User: The target is a TACK group protein with a ribosomal protein eL8/eL30/eS12/Gadd45 domain: MSVVKKIEDVLPVISRTGKIVFGRNNVLWALKYEPNKIKLILLSKNTPPGLEEEISKILSRKELPIKVLKSRKSNLELGSLCRRPHSVSVVAIYDFGSAPLDEEVLNV

The starting binder is this nanobody: QVQLVESGGGLVQPRGSLRLSCAASGFTELILSMSWYRQAPGKEREMVSTIIYYDGSTNYSDSVKGRFTISRDNAKNTVYLHMNSLKPEDTAVYYCNAKLSGSNPWGQGTQVTVSS

Folding the sequences together gives this model.
Amino acid sequence: MSVVKKIEDVLPVISRTGKIVFGRNNVLWALKYEPNKIKLILLSKNTPPGLEEEISKILSRKELPIKVLKSRKSNLELGSLCRRPHSVSVVAIYDFGSAPLDEEVLNV
Amino acid sequence: QVQLVESGGGLVQPRGSLRLSCAASGFTELILSMSWYRQAPGKEREMVSTIIYYDGSTNYSDSVKGRFTISRDNAKNTVYLHMNSLKPEDTAVYYCNAKLSGSNPWGQGTQVTVSS
């Protein structure tokens, strides 16, 4: 099972028991001002190209070792997995909480 | 997860042309840049060309400027190296390298031989 699939499966647990930041402005702010708190970023399948470009630019210019994964879930599906009543194009995970993930995922 | 597969190498006469391809599959990480490297027998692997994904900018080693062109096909997640005016000194194994948001995978390489 791919790393992306594993994260998608437990994202509701991460949202409930861990710490996430979601949305374009919040995630870009986190990348800019507190990147060391970010464990992993997940993008929706239909993330706007401009958002991907901004994230890529920040990662490249700051040489940040943050893993960014592209989900097969739409922004609506990702919002549902994050337990939100709205679409979510981007999620930054700060803390996996009690999610049952293997060592490969946790060593991001 | 990401696999890089080079193709298009072969034997070519001096002043000839080749087009190398690097296809990325199993793509789940954000691609930051793609590069071509080469390694001739007895020499260290050296950078040939790089394309930066967020703005499309390109960079070339001095030894290939004006002769080689890197390009990408976003729809296929494929990067090309168009090699023109080939010289015997270009003989090498050419490697594709991706800089991803969490890893830096290499392809297995494709041989380019320019006859002397």
């Amino acid at each position: 099972m791919s790393v992306v699939k594993k994260i998608e499966d437990v994202l509701p647990v991460i949202s409930r028991t861990g710490k996430i930041v979601f949305g374009r402005n919040n995630v870009l702010w986190a990348l800019k001002y507190e990147p060391n708190k970010i464990k992993l970023i997940l993008l929706s399948k239909n993330t706007p190209p401009g958002l991907e470009e901004e994230i890529s630019k920040i990662l490249s210019r700051k040489e940040l070792p943050i893993k960014v994964l592209k989900s097969r879930k739409s922004n609506l599906e990702l919002g549902s997995l994050c337990r939100r009543p709205h679409s979510v194009s981007v999620v930054a995970i700060y803390d996996f909480g009690s999610a049952p993930l293997d060592e490969e995922v946790l060593n991001v | 997860q990401v696999q890089l597969v080079e193709s298009g190498g072969g034997l070519v006469q001096p002043r000839g042309s080749l087009r190398l391809s690097c296809a990325a599959s199993g793509f789940t990480e954000l691609i930051l840049s793609m590069s071509w490297y080469r390694q001739a027998p007895g020499k260290e692997r050296e950078m040939v060309s790089t394309i930066i994904y967020y703005d499309g900018s390109t960079n070339y080693s001095d030894s290939v400027k004006g002769r080689f062109t890197i390009s990408r096909d976003n729809a296929k997640n494929t990067v090309y190296l168009h090699m023109n005016s080939l010289k015997p000194e270009d003989t090498a194994v050419y490697y594709c390298n991706a800089k991803l948001s969490g890893s830096n995978p290499w392809g297995q390489g494709t041989q380019v031989t320019v006859s002397s």

Where do they meet?

Expert: Residues are numbered sequentially along each chain, not by an antibody scheme. The site spans the target's helix from E52 to R61, the following loop, and the strand from V68 to K70.

In the binder's CDR1, T28 touches target V4, E29 rests on L69, L30 contacts E52, S56 and V68, and L32 lies against S56 and L59. The backbones of T28 and L30 hydrogen-bond to those of target K70 and V68, respectively. In CDR2, Y54 covers target S56, K57 and S60. In CDR3, S101 meets target K67 and V68 and hydrogen-bonds to the V68 backbone.

All structures and binding changes here are computed, not measured. Each mutant carries replacements in the binder and is compared with the parent sequence, meaning the best design so far.

User: Does L30->H improve binding, or is it a liability?

Expert: It's predicted to be a serious liability. Leucine sits between the target's helix and strand, against E52, S56 and V68, whereas the histidine mutant has no reliable bound structure. A flat, polar ring probably suits this partly hydrophobic spot poorly.

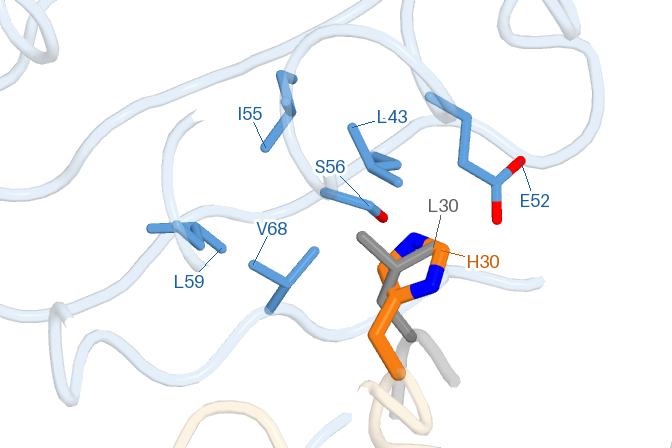
L30->H near target E52, S56 and V68, with the old side chain gray, the new one orange and target residues blue. The close-ups each come from a single predicted structure, whose polar contacts are dashed; a bond that most other predictions lack is treated as absent in the text.

User: Evaluate S101->E: better binder, worse binder, or equivalent?

Expert: A much worse binder, by prediction. Serine fits against target K67 and V68 and bonds to the V68 backbone. Glutamate might seem a good partner for that lysine, but no dependable complex emerges, perhaps because it is too long or too costly to strip of water.

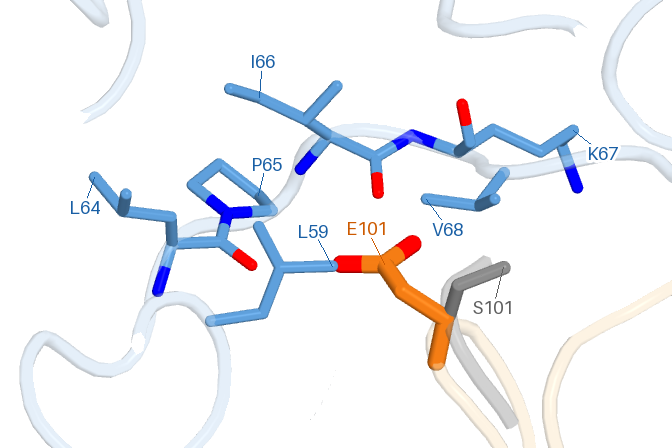
S101->E beside target I66, K67 and V68.

User: How would you characterise the impact of S101->K on the bound state?

Expert: The modelled bound state is strongly destabilised. Lysine also leaves the binder without a convincing placement. Since both charges fare badly, the likelier issue is fitting any bulky, charged group where serine approaches the target's V68 backbone.

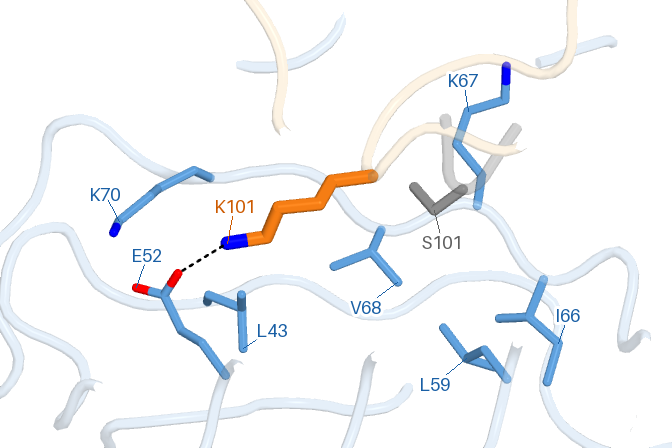
S101->K with target I66, K67 and V68.

User: Is binding impaired by F27->I/E29->D/L32->N?

Expert: Yes, predicted binding is severely impaired. In the parent sequence, F27 makes no lasting target contact, E29 rests on target L69, and L32 on S56 and L59. The mutant's binding geometry is uncertain. Putting polar asparagine against target L59 could be costly, but the blame cannot be assigned to one replacement.

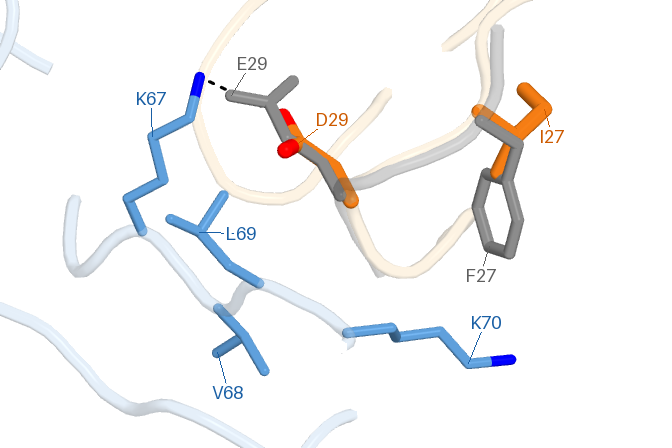
F27->I and E29->D near target K67, L69 and K70.

User: Is the L32->F mutant an improvement over the parent sequence?

Expert: No, it's predicted to be a big step backward. Leucine lies on the target helix at S56 and L59, while phenylalanine yields no trustworthy arrangement. Both are hydrophobic, so the ring's size or shape is the likely problem.

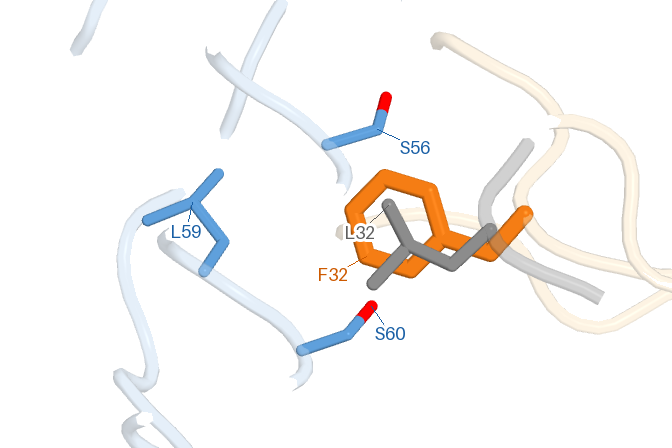
L32->F facing target S56, L59 and S60.

User: Does L30->I help binding or hurt it?

Expert: It improves predicted binding. Isoleucine keeps leucine's contacts with target E52, S56 and V68, along with the backbone bond to V68, and also reaches K70. Branching closer to the backbone seems to fit the space between helix and strand better. This mutant becomes the parent sequence.

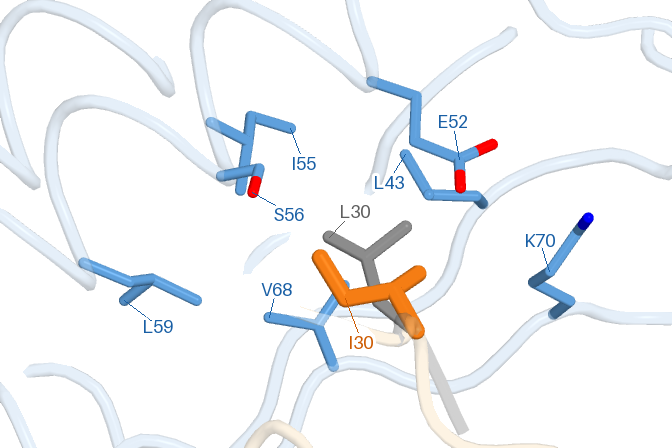
L30->I among target E52, S56, V68 and K70.

User: Evaluate S101->R: better, worse, or equivalent?

Expert: Far worse in the predictions. Serine's close fit with target K67 and V68 gives way to an unresolved binding mode. Arginine is a capable hydrogen-bond donor, but its bulk and charge apparently outweigh that.

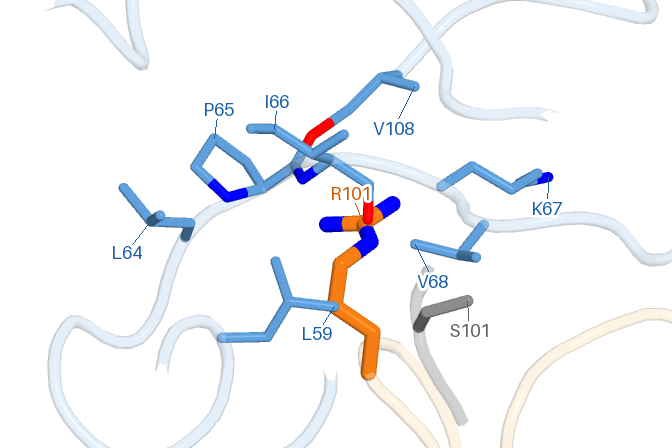
S101->R near target P65, K67 and V68.

User: What does G102->I do to the bound state?

Expert: Its computed stability is essentially unaltered. Glycine has no consistent target contact, whereas isoleucine leans on target P65 and K67. However, binder S101 leaves K67 and shifts its hydrogen bond from the target's V68 backbone to that of I66, and binder E29 loses a salt bridge to K67. Gains and losses plausibly cancel, and the parent sequence stays.

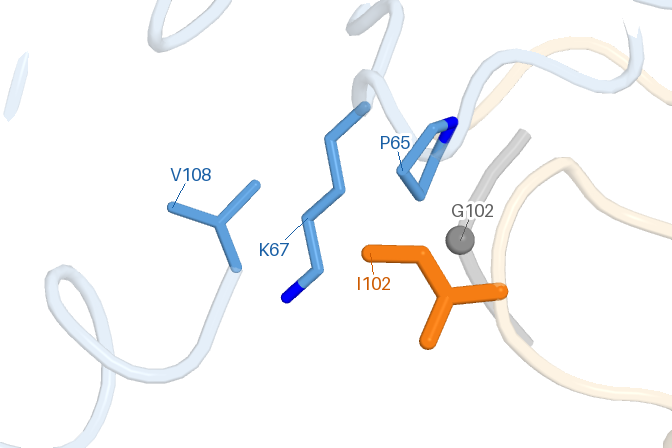
G102->I beside target P65 and K67.

User: Is binding impaired by I52->E?

Expert: No, it's predicted to be preserved. The binder's I52, in CDR2, has no regular contact with the target, and glutamate only grazes target S60. Little changes at the interface, and the replacement is not kept here.

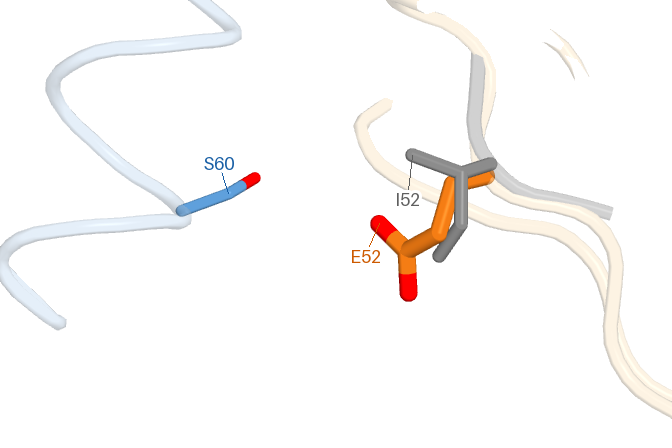
I52->E near target S60.

User: Does the I30->V mutant improve on the parent sequence?

Expert: No, the prediction is a large step backward. Valine retains target E52, V68 and K70 and the backbone bond, but loses S56. Being one carbon smaller, it probably leaves a gap on the helix side, so branching alone seems insufficient.

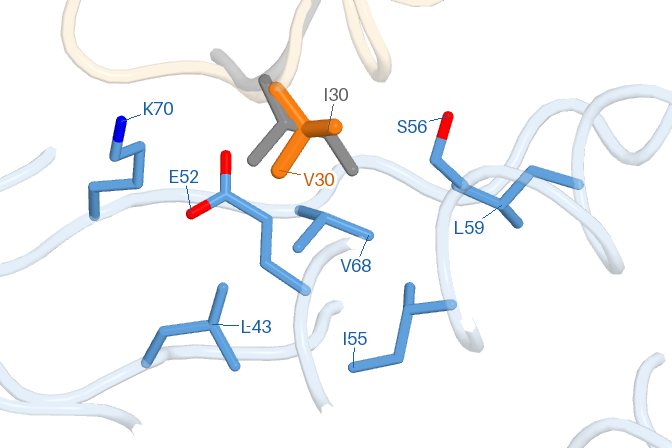
I30->V among target E52, S56, V68 and K70.

User: Is T28->I a gain or a liability?

Expert: Neither; it's predicted to be neutral. Isoleucine keeps threonine's contact with target V4 and the backbone bond to K70, and adds L69. The extra hydrophobic contact brings no evident benefit, so T28 stays.

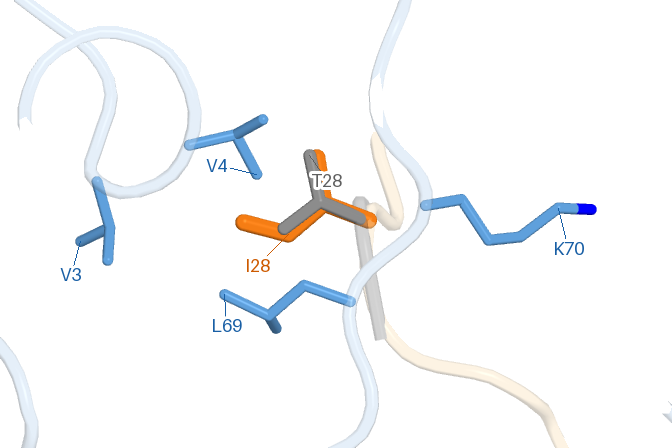
T28->I next to target V4, L69 and K70.

User: Evaluate I31->L/L32->I/G102->I: better binder, worse binder, or equivalent?

Expert: A much better binder, as modelled, and the new parent sequence. Where I31 only brushed target S56, L31 hydrogen-bonds to it through its backbone. I32 keeps target S56 and L59 and adds S60, while I102, unlike glycine, lies along target P65, I66 and K67. Binder I30 now also reaches target I55 and L59, and binder Y53 meets target E52. In exchange, binder E29 loses its packing and salt bridge with target K67, and binder Y54 leaves S60.

CDR1 appears to settle more snugly against the helix. G102->I was neutral alone and the other two are not tested separately, so the credit belongs to the combination.

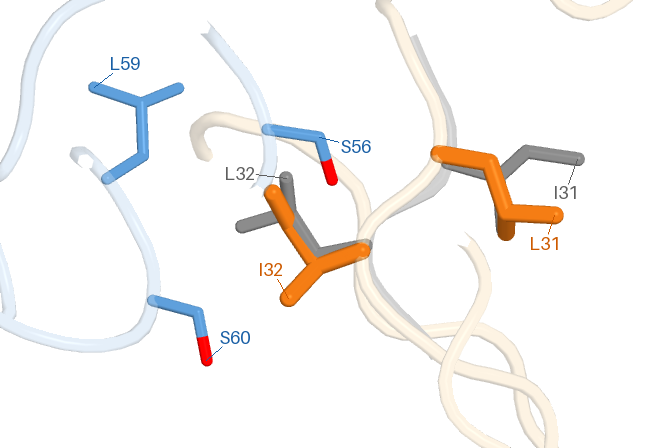
I31->L and L32->I along target S56, L59 and S60.

User: How would you characterise the impact of Y54->Q on the bound state?

Expert: It is greatly destabilised in the calculations. Tyrosine at this stage lies against target E53 and K57, and with glutamine no credible complex is found. A broad ring can cover the carbon-rich stems of those charged side chains, which a slim, flexible amide probably cannot.

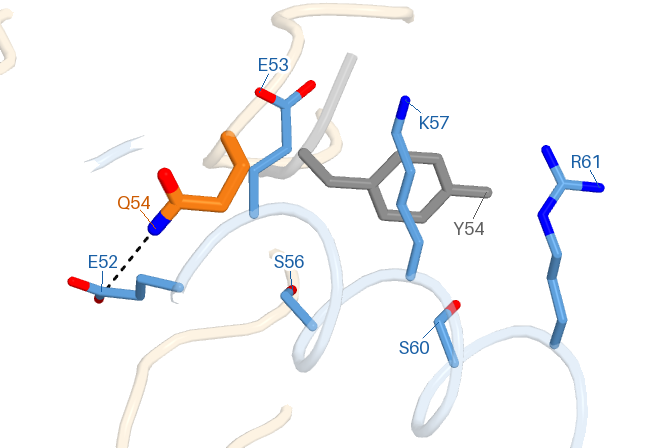
Y54->Q over target E53, K57 and S60.

User: Does E29->Y impair binding?

Expert: Yes, heavily, according to the prediction. Tyrosine keeps glutamate's contact with target L69 and adds K67 and V108. But binder I32 loses target S56 and L59, and binder S101 loses its packing on K67. Accommodating the ring seems to pull other residues away from the site.

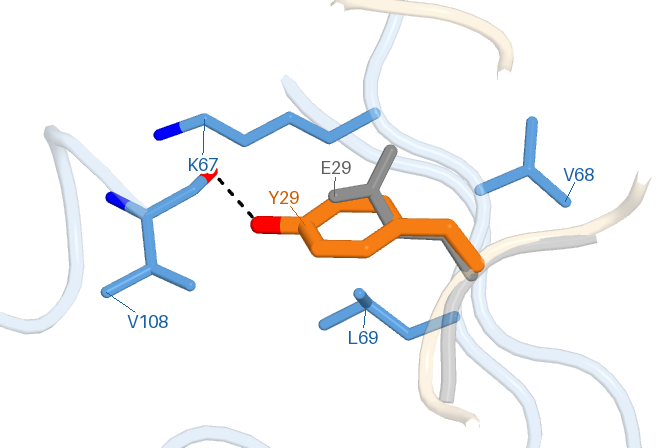
E29->Y with target K67, L69 and V108.

User: Is the I30->G mutant an improvement over the parent sequence?

Expert: No, it's a major predicted setback. Isoleucine now touches target E52, I55, S56, L59, V68 and K70, and the glycine mutant cannot be placed with any certainty. Removing the side chain presumably empties the centre of the interface and loosens CDR1.

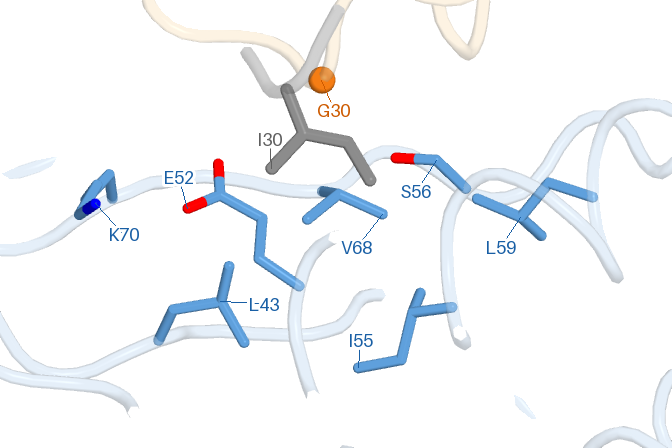
I30->G amid target E52, I55, S56, L59, V68 and K70.

User: In the present parent sequence, does I52->E improve binding, or is it a liability?

Expert: It's predicted to improve binding. Isoleucine still makes no lasting contact, but the binder's new glutamate now hydrogen-bonds to target S60, which it merely grazed before. The intervening I31->L/L32->I/G102->I replacements may have brought the two into range, so a neutral result can depend on its background. This mutant becomes the parent sequence.

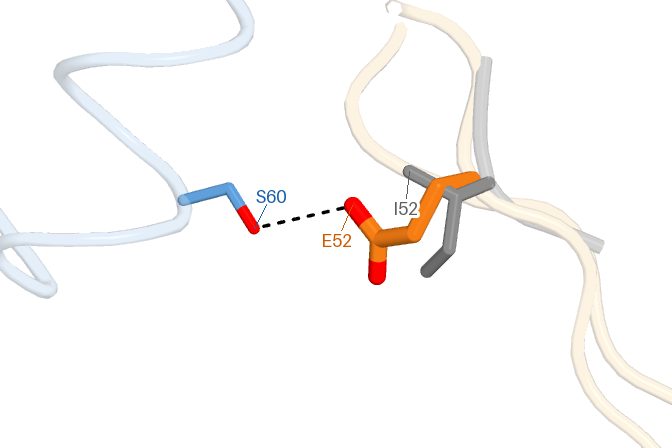
I52->E and target S60.

User: Evaluate S101->D: better, worse, or equivalent?

Expert: Much worse, in the model. Serine still contacts target K67 and bonds to the V68 backbone, while aspartate gives no well-defined complex. Even a short charged side chain is disfavored, which suggests length is not the whole story: burying a charge near the target's backbone may itself be costly.

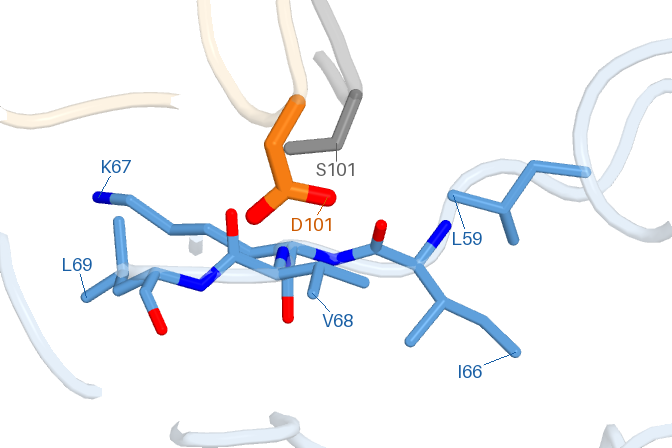
S101->D, laid onto the earlier design's pose, beside target I66, K67 and V68.

User: How does T28->V affect the bound state?

Expert: The predicted bound state is about as stable as before. Valine, similar in shape to threonine, keeps target V4 and the backbone bond to K70, though binder Y53 loses touch with target S56. Threonine's hydroxyl appears dispensable, but with nothing gained the parent sequence stays.

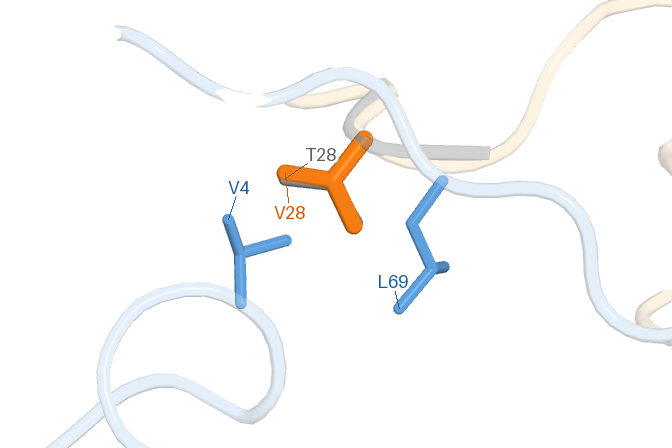
T28->V near target V4 and L69.

User: Is binding impaired by Y54->P?

Expert: Yes, it's predicted to be badly impaired. Proline keeps target K57 but trades tyrosine's contact with E53 for S56. Binder Y53 also loses target E52 and E53, and binder I32 loses S56. Proline lacks the broad aromatic face and constrains the backbone, so it may reshape CDR2 as well.

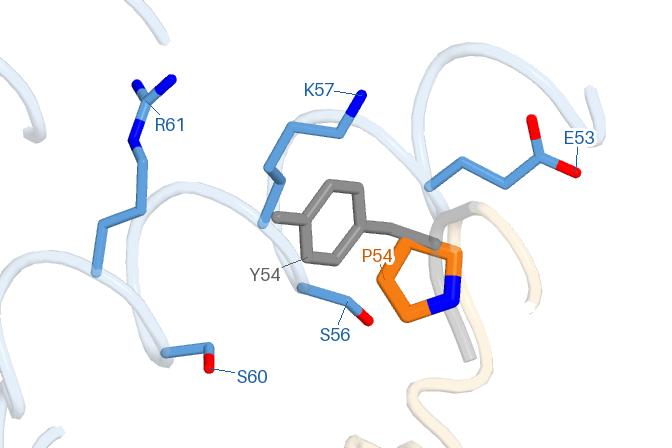
Y54->P against target E53, S56 and K57.

User: Which design is best overall?

Expert: The one carrying L30->I/I31->L/L32->I/I52->E/G102->I. It is predicted to bind far better than the starting nanobody, with a confidently modelled interface.

Its sequence is: QVQLVESGGGLVQPRGSLRLSCAASGFTEILISMSWYRQAPGKEREMVSTIEYYDGSTNYSDSVKGRFTISRDNAKNTVYLHMNSLKPEDTAVYYCNAKLSISNPWGQGTQVTVSS

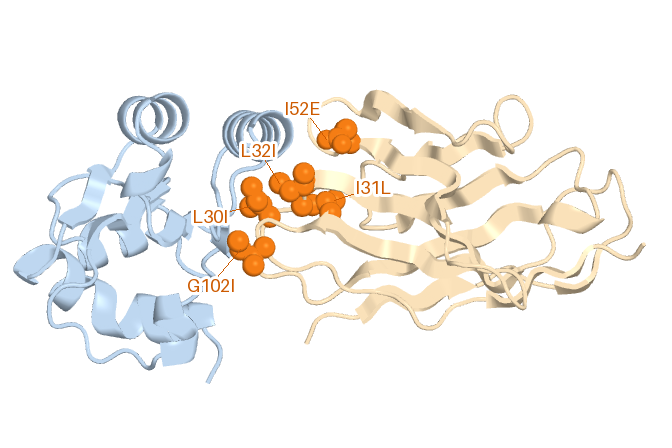
The whole final complex, with the target pale blue, the binder pale orange and side chains that differ from the start as orange spheres.

User: What does this target want from a binder?

Expert: The predictions favor closely fitted aliphatic side chains in CDR1. Binder position 30 is central, bridging the target's helix and its strand at V68. Isoleucine does best there, ahead of leucine, while valine, glycine and histidine do poorly. Position 32 suits leucine or isoleucine against target S56 and L59, and I32 is favored as a set with L31 and with I102 on the target's P65 to K67 loop.

Backbone hydrogen bonds from binder positions 28 and 30 hold the target strand, with threonine, valine and isoleucine all acceptable at 28. In CDR2, the predictions favor tyrosine at 54 over target E53 and K57, supported by binder Y53, and glutamate at 52 when it can bond to target S60. At binder position 101, they favor keeping the small, uncharged serine.

They argue against either charge at 101, glutamine or proline at 54, and the aromatic rings tried at 29 and 32. Extra contacts seem worthwhile only when the central packing against the target helix and the bonds to its strand stay intact.